Scientist: The target is a DUF1573 domain-containing protein from Bacteroidota: MKKLLFTLSLLGLLLSAGLSHGQNVVPVASASPAKAAVINFKATTHDFGKIKMGAPVTAEFTFTNTGNAPLSITSVAPSCGCTVSSYTQEPVLPGKKGFIKATYNAKNPGVFNKSIAVTANTTAQNMQLFIKGEVVN

The starting antibody Fv, numbered sequentially along each chain, is: VH: EVQLVQSGAEVKKPGSSVKVSCKASGGSFSIRRYSWVRQAPGQGLEWMGVILPIVDITNYAQKFQGRVTITADESTSTAYMELSSLRSEDTAVYYCARRAYGKRALDYWGQGTLVTVSS VL: NFMLTQPHSVSESPGKTVTISCTRSSGSIGNYAMQWYQQRPGSAPTTVIYENTKRPSGVPDRFSGSIDSSSNSASLTISGLKTEDEADYYCQSQDYSSFTMVFGGGTKLTVL

Modelled complex:
Amino acid sequence: MKKLLFTLSLLGLLLSAGLSHGQNVVPVASASPAKAAVINFKATTHDFGKIKMGAPVTAEFTFTNTGNAPLSITSVAPSCGCTVSSYTQEPVLPGKKGFIKATYNAKNPGVFNKSIAVTANTTAQNMQLFIKGEVVN
Amino acid sequence: EVQLVQSGAEVKKPGSSVKVSCKASGGSFSIRRYSWVRQAPGQGLEWMGVILPIVDITNYAQKFQGRVTITADESTSTAYMELSSLRSEDTAVYYCARRAYGKRALDYWGQGTLVTVSS
Amino acid sequence: NFMLTQPHSVSESPGKTVTISCTRSSGSIGNYAMQWYQQRPGSAPTTVIYENTKRPSGVPDRFSGSIDSSSNSASLTISGLKTEDEADYYCQSQDYSSFTMVFGGGTKLTVL
């Protein structure tokens, strides 16, 4: 899939192939944009609402690689009080999905808001995910 | 089906370099992580570094930073580890290893390559 | 950087249970996956536990793994010891960077 590139090169040739049968097909000379992985999370905050003390809860953060290069997660660092139970270990090809799962142990009562710092081979810096809620007795 | 076949034993003089090869079978070479781990005689396992070819990411243990170079040749499905400025304490068996799909453990190991550094 | 510290050796009789510890020097052990490898003389290591508690196919259920956050340590437990279990055992983990690995110093298990 990574050799499938699209660009704006030779845009002046848009008319060369689409002239019959009502097709908008243009023979585009493939101009390659700079290769980049782009991580796009469906949501970056998960609110557990009220949860029972002593019953751990897990959130899944799904993302898509919306770039044109393979994506690899290079670091996943939860803040104190939560753990990352699993995340996508293999490269995520363009258009494919990955995940990060975070677990809160729910041992302390009260409101919580915990962060997870994520890095990948992308141009994005300081990506953060959040889990929040309130532990009740 | 997954096999990692390493190059043969080598005897080297201090100050020289060694380059060990690791040919992978079983397909999907470029999307796998290949680690290098060494073991001196009677000693424990020591991680040296890793490569993930498809994104051209390498990382090295601090102890070997500046002396080790890990590369990959996708056309031959072969990973390489080169260690320079060899000393007698670099005498060891050098392993290549990779993870199984979706796992964190090194489930596939090469047979090991003995490198002996002596004057 | 962090270290994984194991006892140098442990011994126990056939049929008994042994536990091999692995203490992490920094970073909470619950935040990182722990692997355990068995190495017999002259052979490459093989995985006996991955992701703290999981056994690969073909590893007997008498092998188990656990972690303890209070001591910041992991344990490999082998029950019903057999003479074939005599080997070196290594723990292995990483930091938050998915491209690092650290091995423990290894533990020689003797089955008397």

Colleague: The structures are models, so every effect on binding is predicted rather than measured.

Scientist: The first design combines heavy-chain R33I with light-chain N52D. Arg33 hydrogen-bonds to the backbone of target Gln89, while Asn52 has no consistent target contact. What happens?

Colleague: It ranks far worse than the starting antibody, which remains the current lead. The model cannot place it on the target with confidence, so there are no new contacts to interpret. Isoleucine's side chain cannot donate arginine's hydrogen bond, which may matter, but the two mutations are not separated.

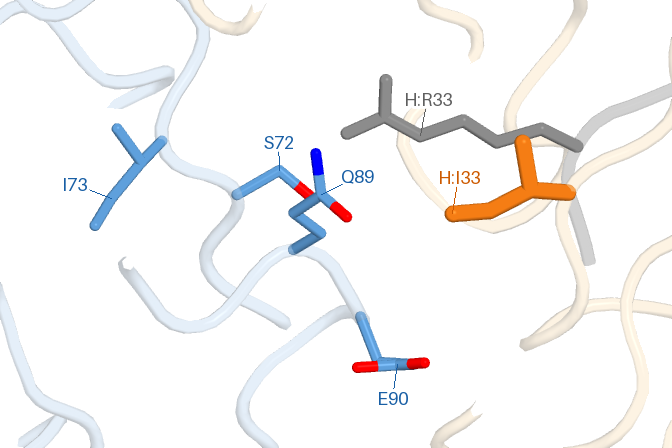
Heavy-chain R33I is shown with the old side chain in gray, the new one in orange, and target Ser72, Ile73, Gln89 and Glu90 in blue. Throughout, dashed lines are the polar contacts of just the one model drawn; the text counts only contacts that most of the models share.

Scientist: What about heavy-chain I31M, in CDR-H1? The isoleucine rests against target Pro91.

Colleague: That comes out ahead in the prediction and becomes the current lead. Met31 keeps the Pro91 contact and also reaches target Leu93. Its longer, more flexible side chain probably covers this hydrophobic patch more fully.

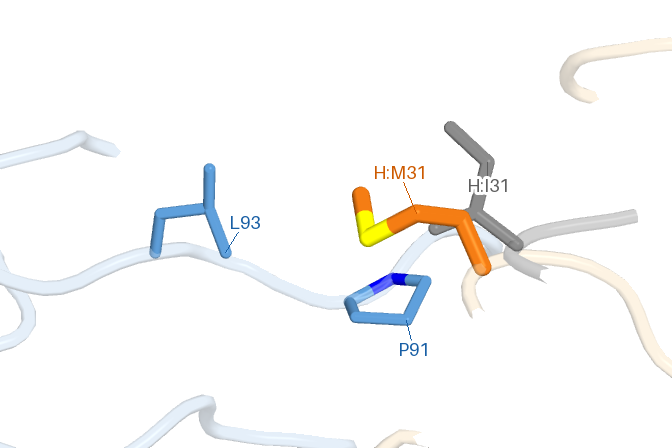
Heavy-chain I31M is shown with target Pro91 and Leu93.

Scientist: Light-chain Tyr96, in CDR-L3, lies against target Val76, Ala77 and Pro78, and its backbone hydrogen-bonds to Ser75 and the Val76 backbone. How does Y96R fare?

Colleague: It ranks about the same, and the lead keeps tyrosine. Arg96 retains only the contact with target Ala77. The contacts do not explain why losing the others costs so little.

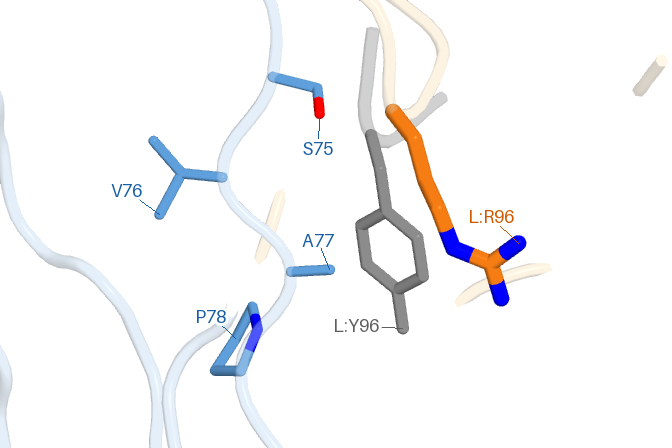
Light-chain Y96R is shown beside target Ser75, Val76, Ala77 and Pro78.

Scientist: In the current lead, heavy-chain Arg104 in CDR-H3 just grazes target Ser86, Tyr87 and Gln89. What does R104F do?

Colleague: The calculation strongly disfavors it, so Arg104 stays. Phe104 settles against target Ser86 and Gln89, and heavy-chain Arg33 regains its bond to the Gln89 backbone. However, the lead's salt bridge between heavy-chain Arg32 and target Glu90 disappears, and light-chain Tyr96 leaves target Pro78. A rigid, nonpolar ring may suit this polar spot poorly and disturb contacts elsewhere.

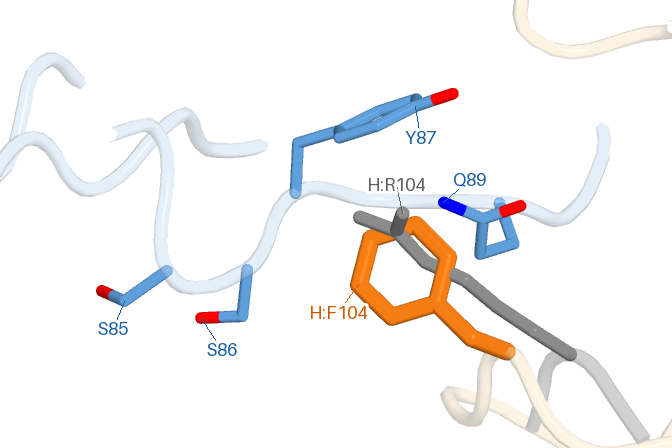
Heavy-chain R104F is shown with target Ser85, Ser86, Tyr87 and Gln89.

Scientist: In the same loop, heavy-chain Arg99 hydrogen-bonds to target Gln89. What follows from R99S?

Colleague: This design is expected to be a much weaker binder and is dropped. Ser99 makes no lasting target contact, and the antibody shifts. Heavy-chain Arg32 loses its salt bridge to target Glu90, light-chain Asn31 leaves target Pro78, and light-chain Tyr96 loses its backbone bond to target Val76. Arginine's long reach to Gln89 seems to help position the whole Fv.

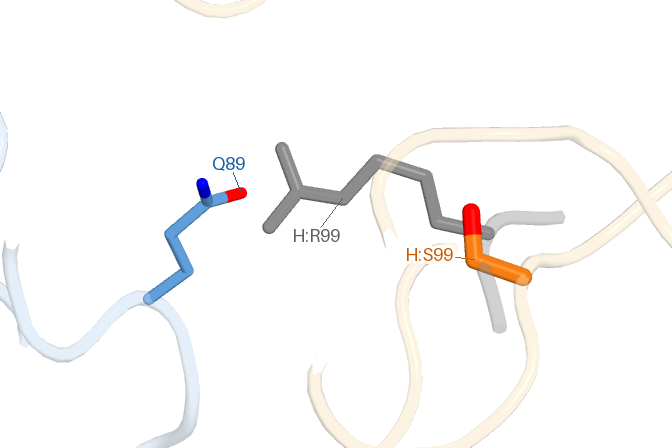
Heavy-chain R99S is shown with target Gln89.

Scientist: Heavy-chain Tyr101 sits against target Glu90. How does Y101K compare?

Colleague: The prediction puts it about level, so the lead is unchanged. Lys101 also leans on Glu90, but forms no salt bridge despite the opposite charges. Its hydrocarbon stem may simply stand in for the ring.

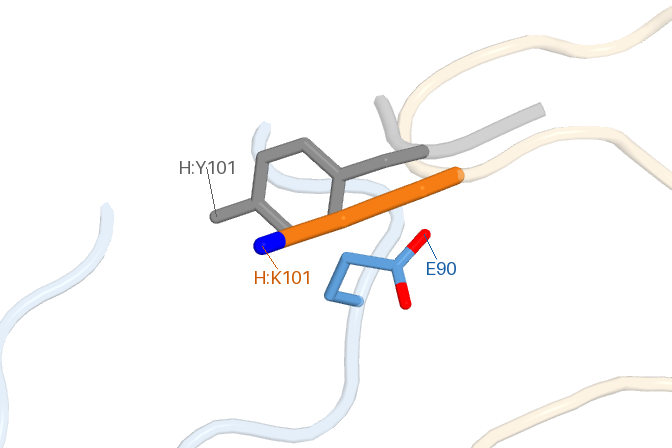
Heavy-chain Y101K is shown with target Glu90.

Scientist: Take light-chain Y96L and F99V together. Tyr96 runs along target Ser75 through Pro78, and Phe99 touches target Thr74. Where does that design land?

Colleague: Far behind in the prediction, and neither mutation is kept. The antibody repositions, with Leu96 now contacting target Tyr87 and bonding to it through its own backbone, while Val99 has no regular partner. Light-chain Ser98 loses its hydrogen bonds to target Ile73 and Thr74. Heavy-chain Arg33 gains bonds to target Ser72 and Gln89, but these apparently cannot offset the displacement of CDR-L3.

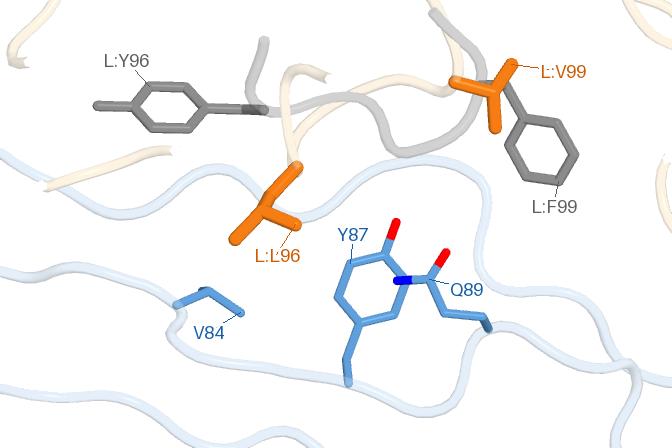
Light-chain Y96L and F99V are shown with target Val84, Tyr87 and Gln89, with the old binder superimposed on the new pose.

Scientist: And light-chain F99V alone, replacing just the ring beside target Thr74?

Colleague: It ranks worse, though less severely, and Phe99 stays. Valine hardly reaches Thr74. Light-chain Ser98 loses its bond to target Ile73 and light-chain Tyr96 leaves target Pro78, while heavy-chain Arg33 gains the same bonds as before. The ring probably braces the loop, and the comparison suggests Y96L adds harm in the pair.

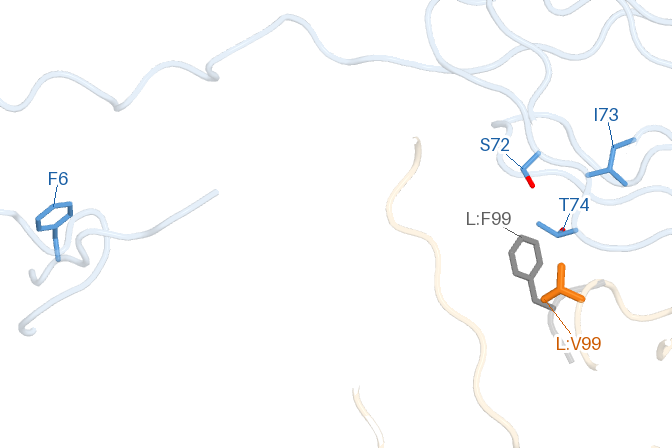
Light-chain F99V is shown with target Phe6, Ser72, Ile73 and Thr74.

Scientist: Now consider light-chain G30L with Y96N. Gly30, in CDR-L1, only brushes target Thr83, while Tyr96 contacts target Ser75 through Pro78. What is the result?

Colleague: The pair is favored by the calculation, and both mutations join the current lead. Leu30 presses against Thr83, and neighboring light-chain Asn31 now touches Thr83 and bonds to the backbone of target Val84. Asn96 keeps the backbone pairing with target Val76 and contact with Val76 and Ala77. Heavy-chain Arg33 recovers its bond to target Gln89, while light-chain Ser98 loses one to target Thr74. Leucine plausibly fills space that glycine leaves empty, but neither mutation can be credited alone.

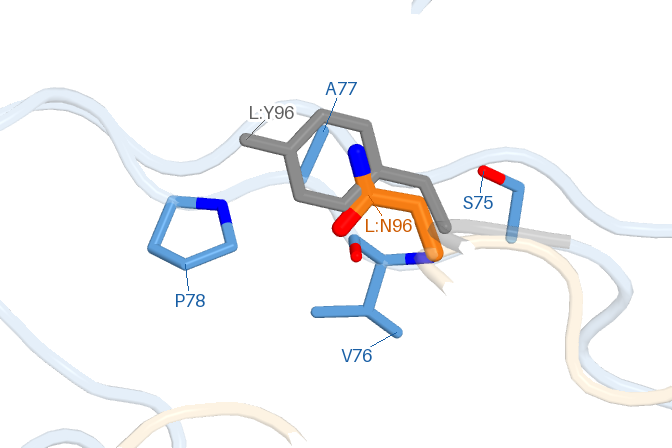
Light-chain Y96N is shown beside target Ser75, Val76, Ala77 and Pro78.

Scientist: What about heavy-chain M31S with light-chain N96H? Met31 covers target Pro91 and Leu93, and Asn96 meets target Val76 and Ala77.

Colleague: That is expected to be a weaker binder, so the lead stands. Ser31 only skims target Glu90 and Pro91. His96 keeps the Val76 backbone pairing and Ala77 contact and adds a backbone bond to target Ser75, while light-chain Ser98 regains its bond to target Thr74. Uncovering the hydrophobic patch is a likely cost, although histidine may contribute.

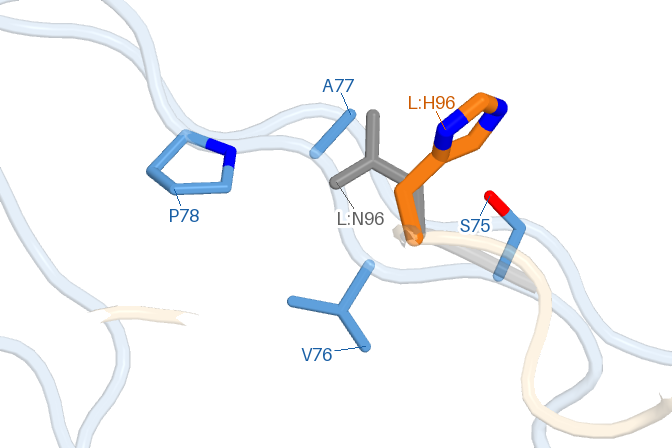
Light-chain N96H is shown with target Ser75, Val76, Ala77 and Pro78.

Scientist: Heavy-chain Arg33 bonds to the backbone of target Gln89. Light-chain Ser98 bonds to the target backbone at Ile73 and Thr74 and touches Tyr87. How do R33S and S98T do together?

Colleague: They come out behind in the prediction and are set aside. Thr98 keeps serine's contacts, adds hydrogen bonds to target Thr74 and Tyr87, and fits against Thr74 and Gln89. But Ser33 loses touch with the target, heavy-chain Arg32 loses its salt bridge, and light-chain Leu30 leaves target Thr83. Removing arginine may outweigh whatever threonine offers, though neither is tested alone.

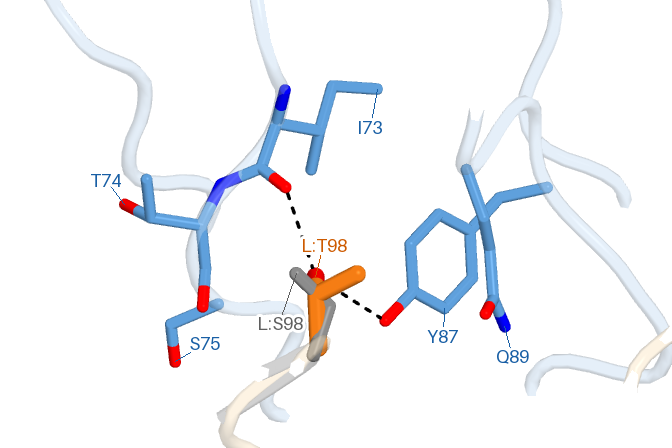
Light-chain S98T is shown with target Ile73, Thr74, Ser75, Tyr87 and Gln89.

Scientist: Heavy-chain Val55, in CDR-H2, contacts target Pro70 and Ser72. What does V55I change?

Colleague: The ranking is essentially unchanged, and valine stays. Ile55 keeps Pro70 and trades Ser72 for target Asn121, so the extra carbon seems to relocate contact without improving it.

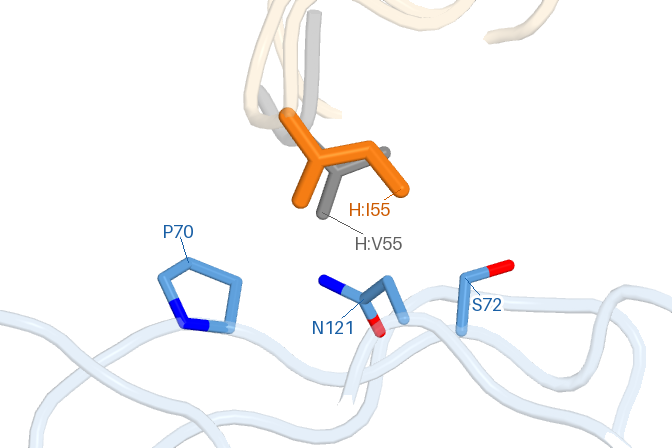
Heavy-chain V55I is shown with target Pro70, Ser72 and Asn121.

Scientist: How about light-chain S28N with S98P? Ser28 has no persistent target contact, while Ser98 bonds to the target backbone at Ile73 and Thr74 and touches Tyr87.

Colleague: This design ranks better and becomes the current lead. Asn28 just brushes target Thr83. Pro98, lacking both a hydroxyl and a backbone NH, gives up serine's bonds and nestles against target Thr74, Tyr87 and Gln89. Light-chain Ser97 now bonds to the Thr74 backbone, and light-chain Gln94 to Gln89. Heavy-chain Arg33 also leans on Gln89, though neighboring Arg32 loses its salt bridge. Proline may hold the loop in a well-fitting shape, but its effect is not separated from that of S28N.

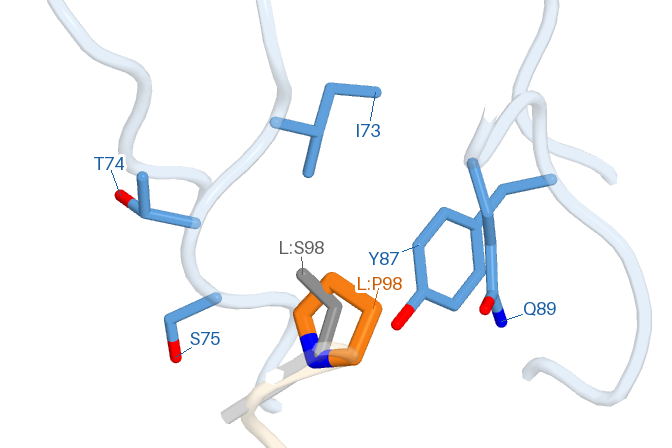
Light-chain S98P is shown with target Ile73, Thr74, Ser75, Tyr87 and Gln89.

Scientist: With that proline against target Thr74, Tyr87 and Gln89, what does light-chain P98D do?

Colleague: The calculation disfavors it, so proline remains. Asp98 restores backbone pairing with Thr74 and both touches and hydrogen-bonds to Tyr87. Heavy-chain Arg32 recovers its salt bridge, and heavy-chain Arg104 meets Tyr87. Yet light-chain Gln94 loses its bond to Tyr87, and heavy-chain Arg33 and Val55 lose packing against target Gln89 and Ser72, respectively. A charged group is costly to strip of water, which may make it less suitable here than a compact nonpolar ring.

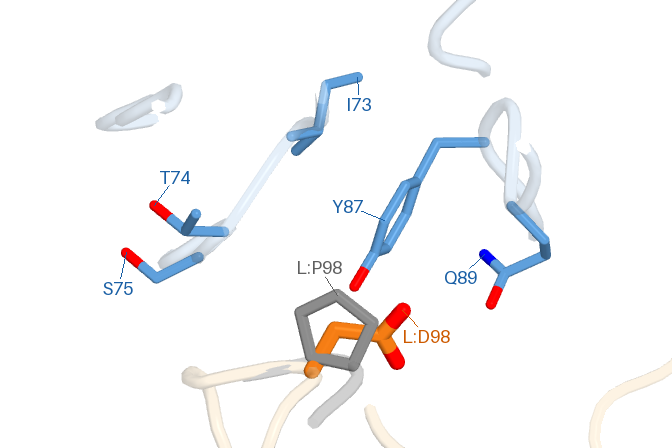
Light-chain P98D is shown with target Ile73, Thr74, Ser75, Tyr87 and Gln89.

Scientist: Consider heavy-chain R99K with light-chain N31F. Arg99 bonds to target Gln89, while Asn31 touches target Pro78 and Thr83 and bonds to the Val84 backbone. How does that compare?

Colleague: It ranks worse and is not carried forward. Lys99 only grazes Gln89, and Phe31 retains just Thr83. Light-chain Leu30 also leaves Thr83, and light-chain Gln94 loses its bond to Gln89. Lysine keeps the charge without arginine's bonding geometry, and phenylalanine lacks asparagine's amide, so either mutation could be responsible.

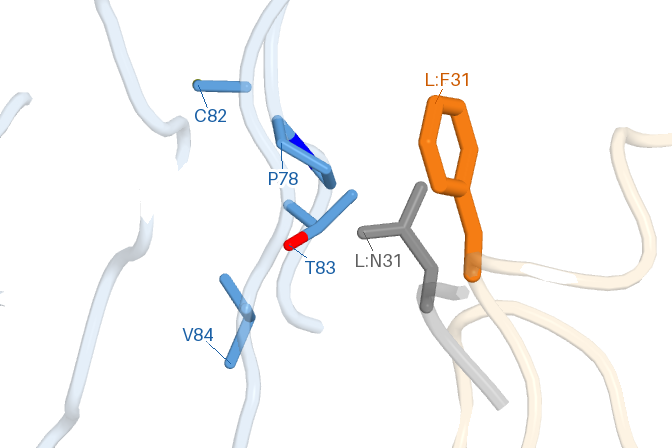
Light-chain N31F is shown with target Pro78, Cys82, Thr83 and Val84.

Scientist: And heavy-chain R99N with light-chain L30W? Arg99 has that bond to target Gln89, and Leu30 rests on target Thr83.

Colleague: The pair comes out behind in the prediction, leaving the lead in place. Asn99 makes only glancing contact with target Glu90, and Trp30 finds no stable partner. Heavy-chain Arg33 and Val55 and light-chain Asn31 also lose some packing. Asparagine may be too short and tryptophan too bulky, but their effects cannot be disentangled.

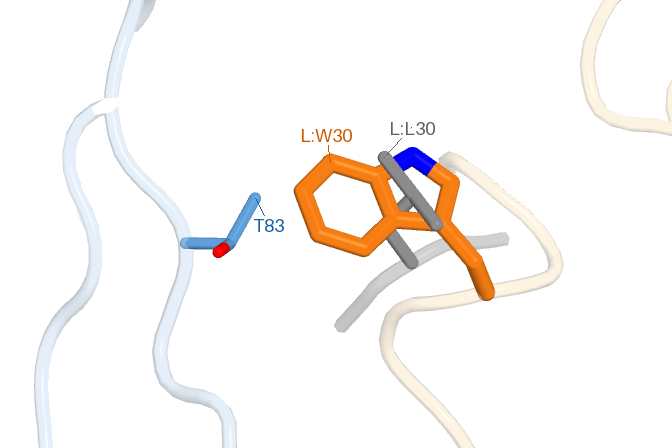
Light-chain L30W is shown with target Thr83.

Scientist: Which design is best overall?

Colleague: The one carrying heavy-chain I31M and light-chain S28N, G30L, Y96N and S98P. It ranks far better than the start, with a confidently modeled interface: VH: EVQLVQSGAEVKKPGSSVKVSCKASGGSFSMRRYSWVRQAPGQGLEWMGVILPIVDITNYAQKFQGRVTITADESTSTAYMELSSLRSEDTAVYYCARRAYGKRALDYWGQGTLVTVSS VL: NFMLTQPHSVSESPGKTVTISCTRSSGNILNYAMQWYQQRPGSAPTTVIYENTKRPSGVPDRFSGSIDSSSNSASLTISGLKTEDEADYYCQSQDNSPFTMVFGGGTKLTVL

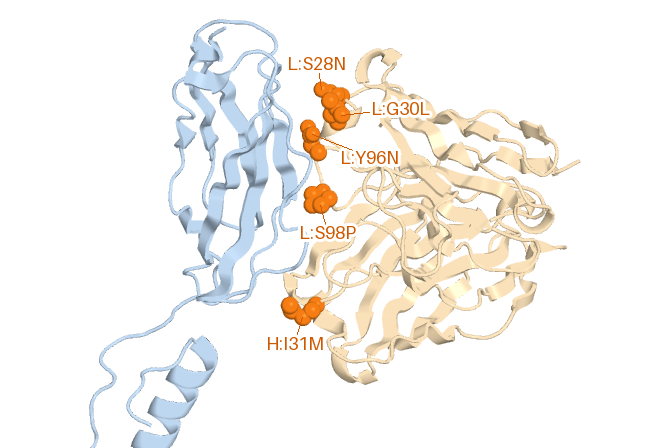
The final complex is shown with the target in pale blue, the binder in pale orange, and side chains that differ from the start as orange spheres.

Scientist: So what does this target want from a binder?

Colleague: On the heavy chain, the predictions favor hydrophobic cover for target Pro70, Pro91 and Leu93, supplied by Met31, Leu52, Ile54 and Val55. They also favor long, polar arginines around target Gln89, most clearly at heavy-chain 99 and 104, and probably at 33. Heavy-chain 55 and 101 tolerate the alternatives tried.

On the light chain, they favor compact Pro98 and aromatic Phe99 against target Thr74, with Gln94 and Ser97 supplying hydrogen bonds nearby. Paired mutations suggest a medium-sized hydrophobic residue at 30 against target Thr83, an amide at 31 for the target's Val84 backbone, and a small polar residue at 96 alongside target Val76.

The predictions argue against shortening those arginines or making them nonpolar, shrinking heavy-chain Met31 or light-chain Phe99, and putting aspartate at light-chain 98. Extra contacts at a mutated position count for little in these models when the surrounding loops lose their fit.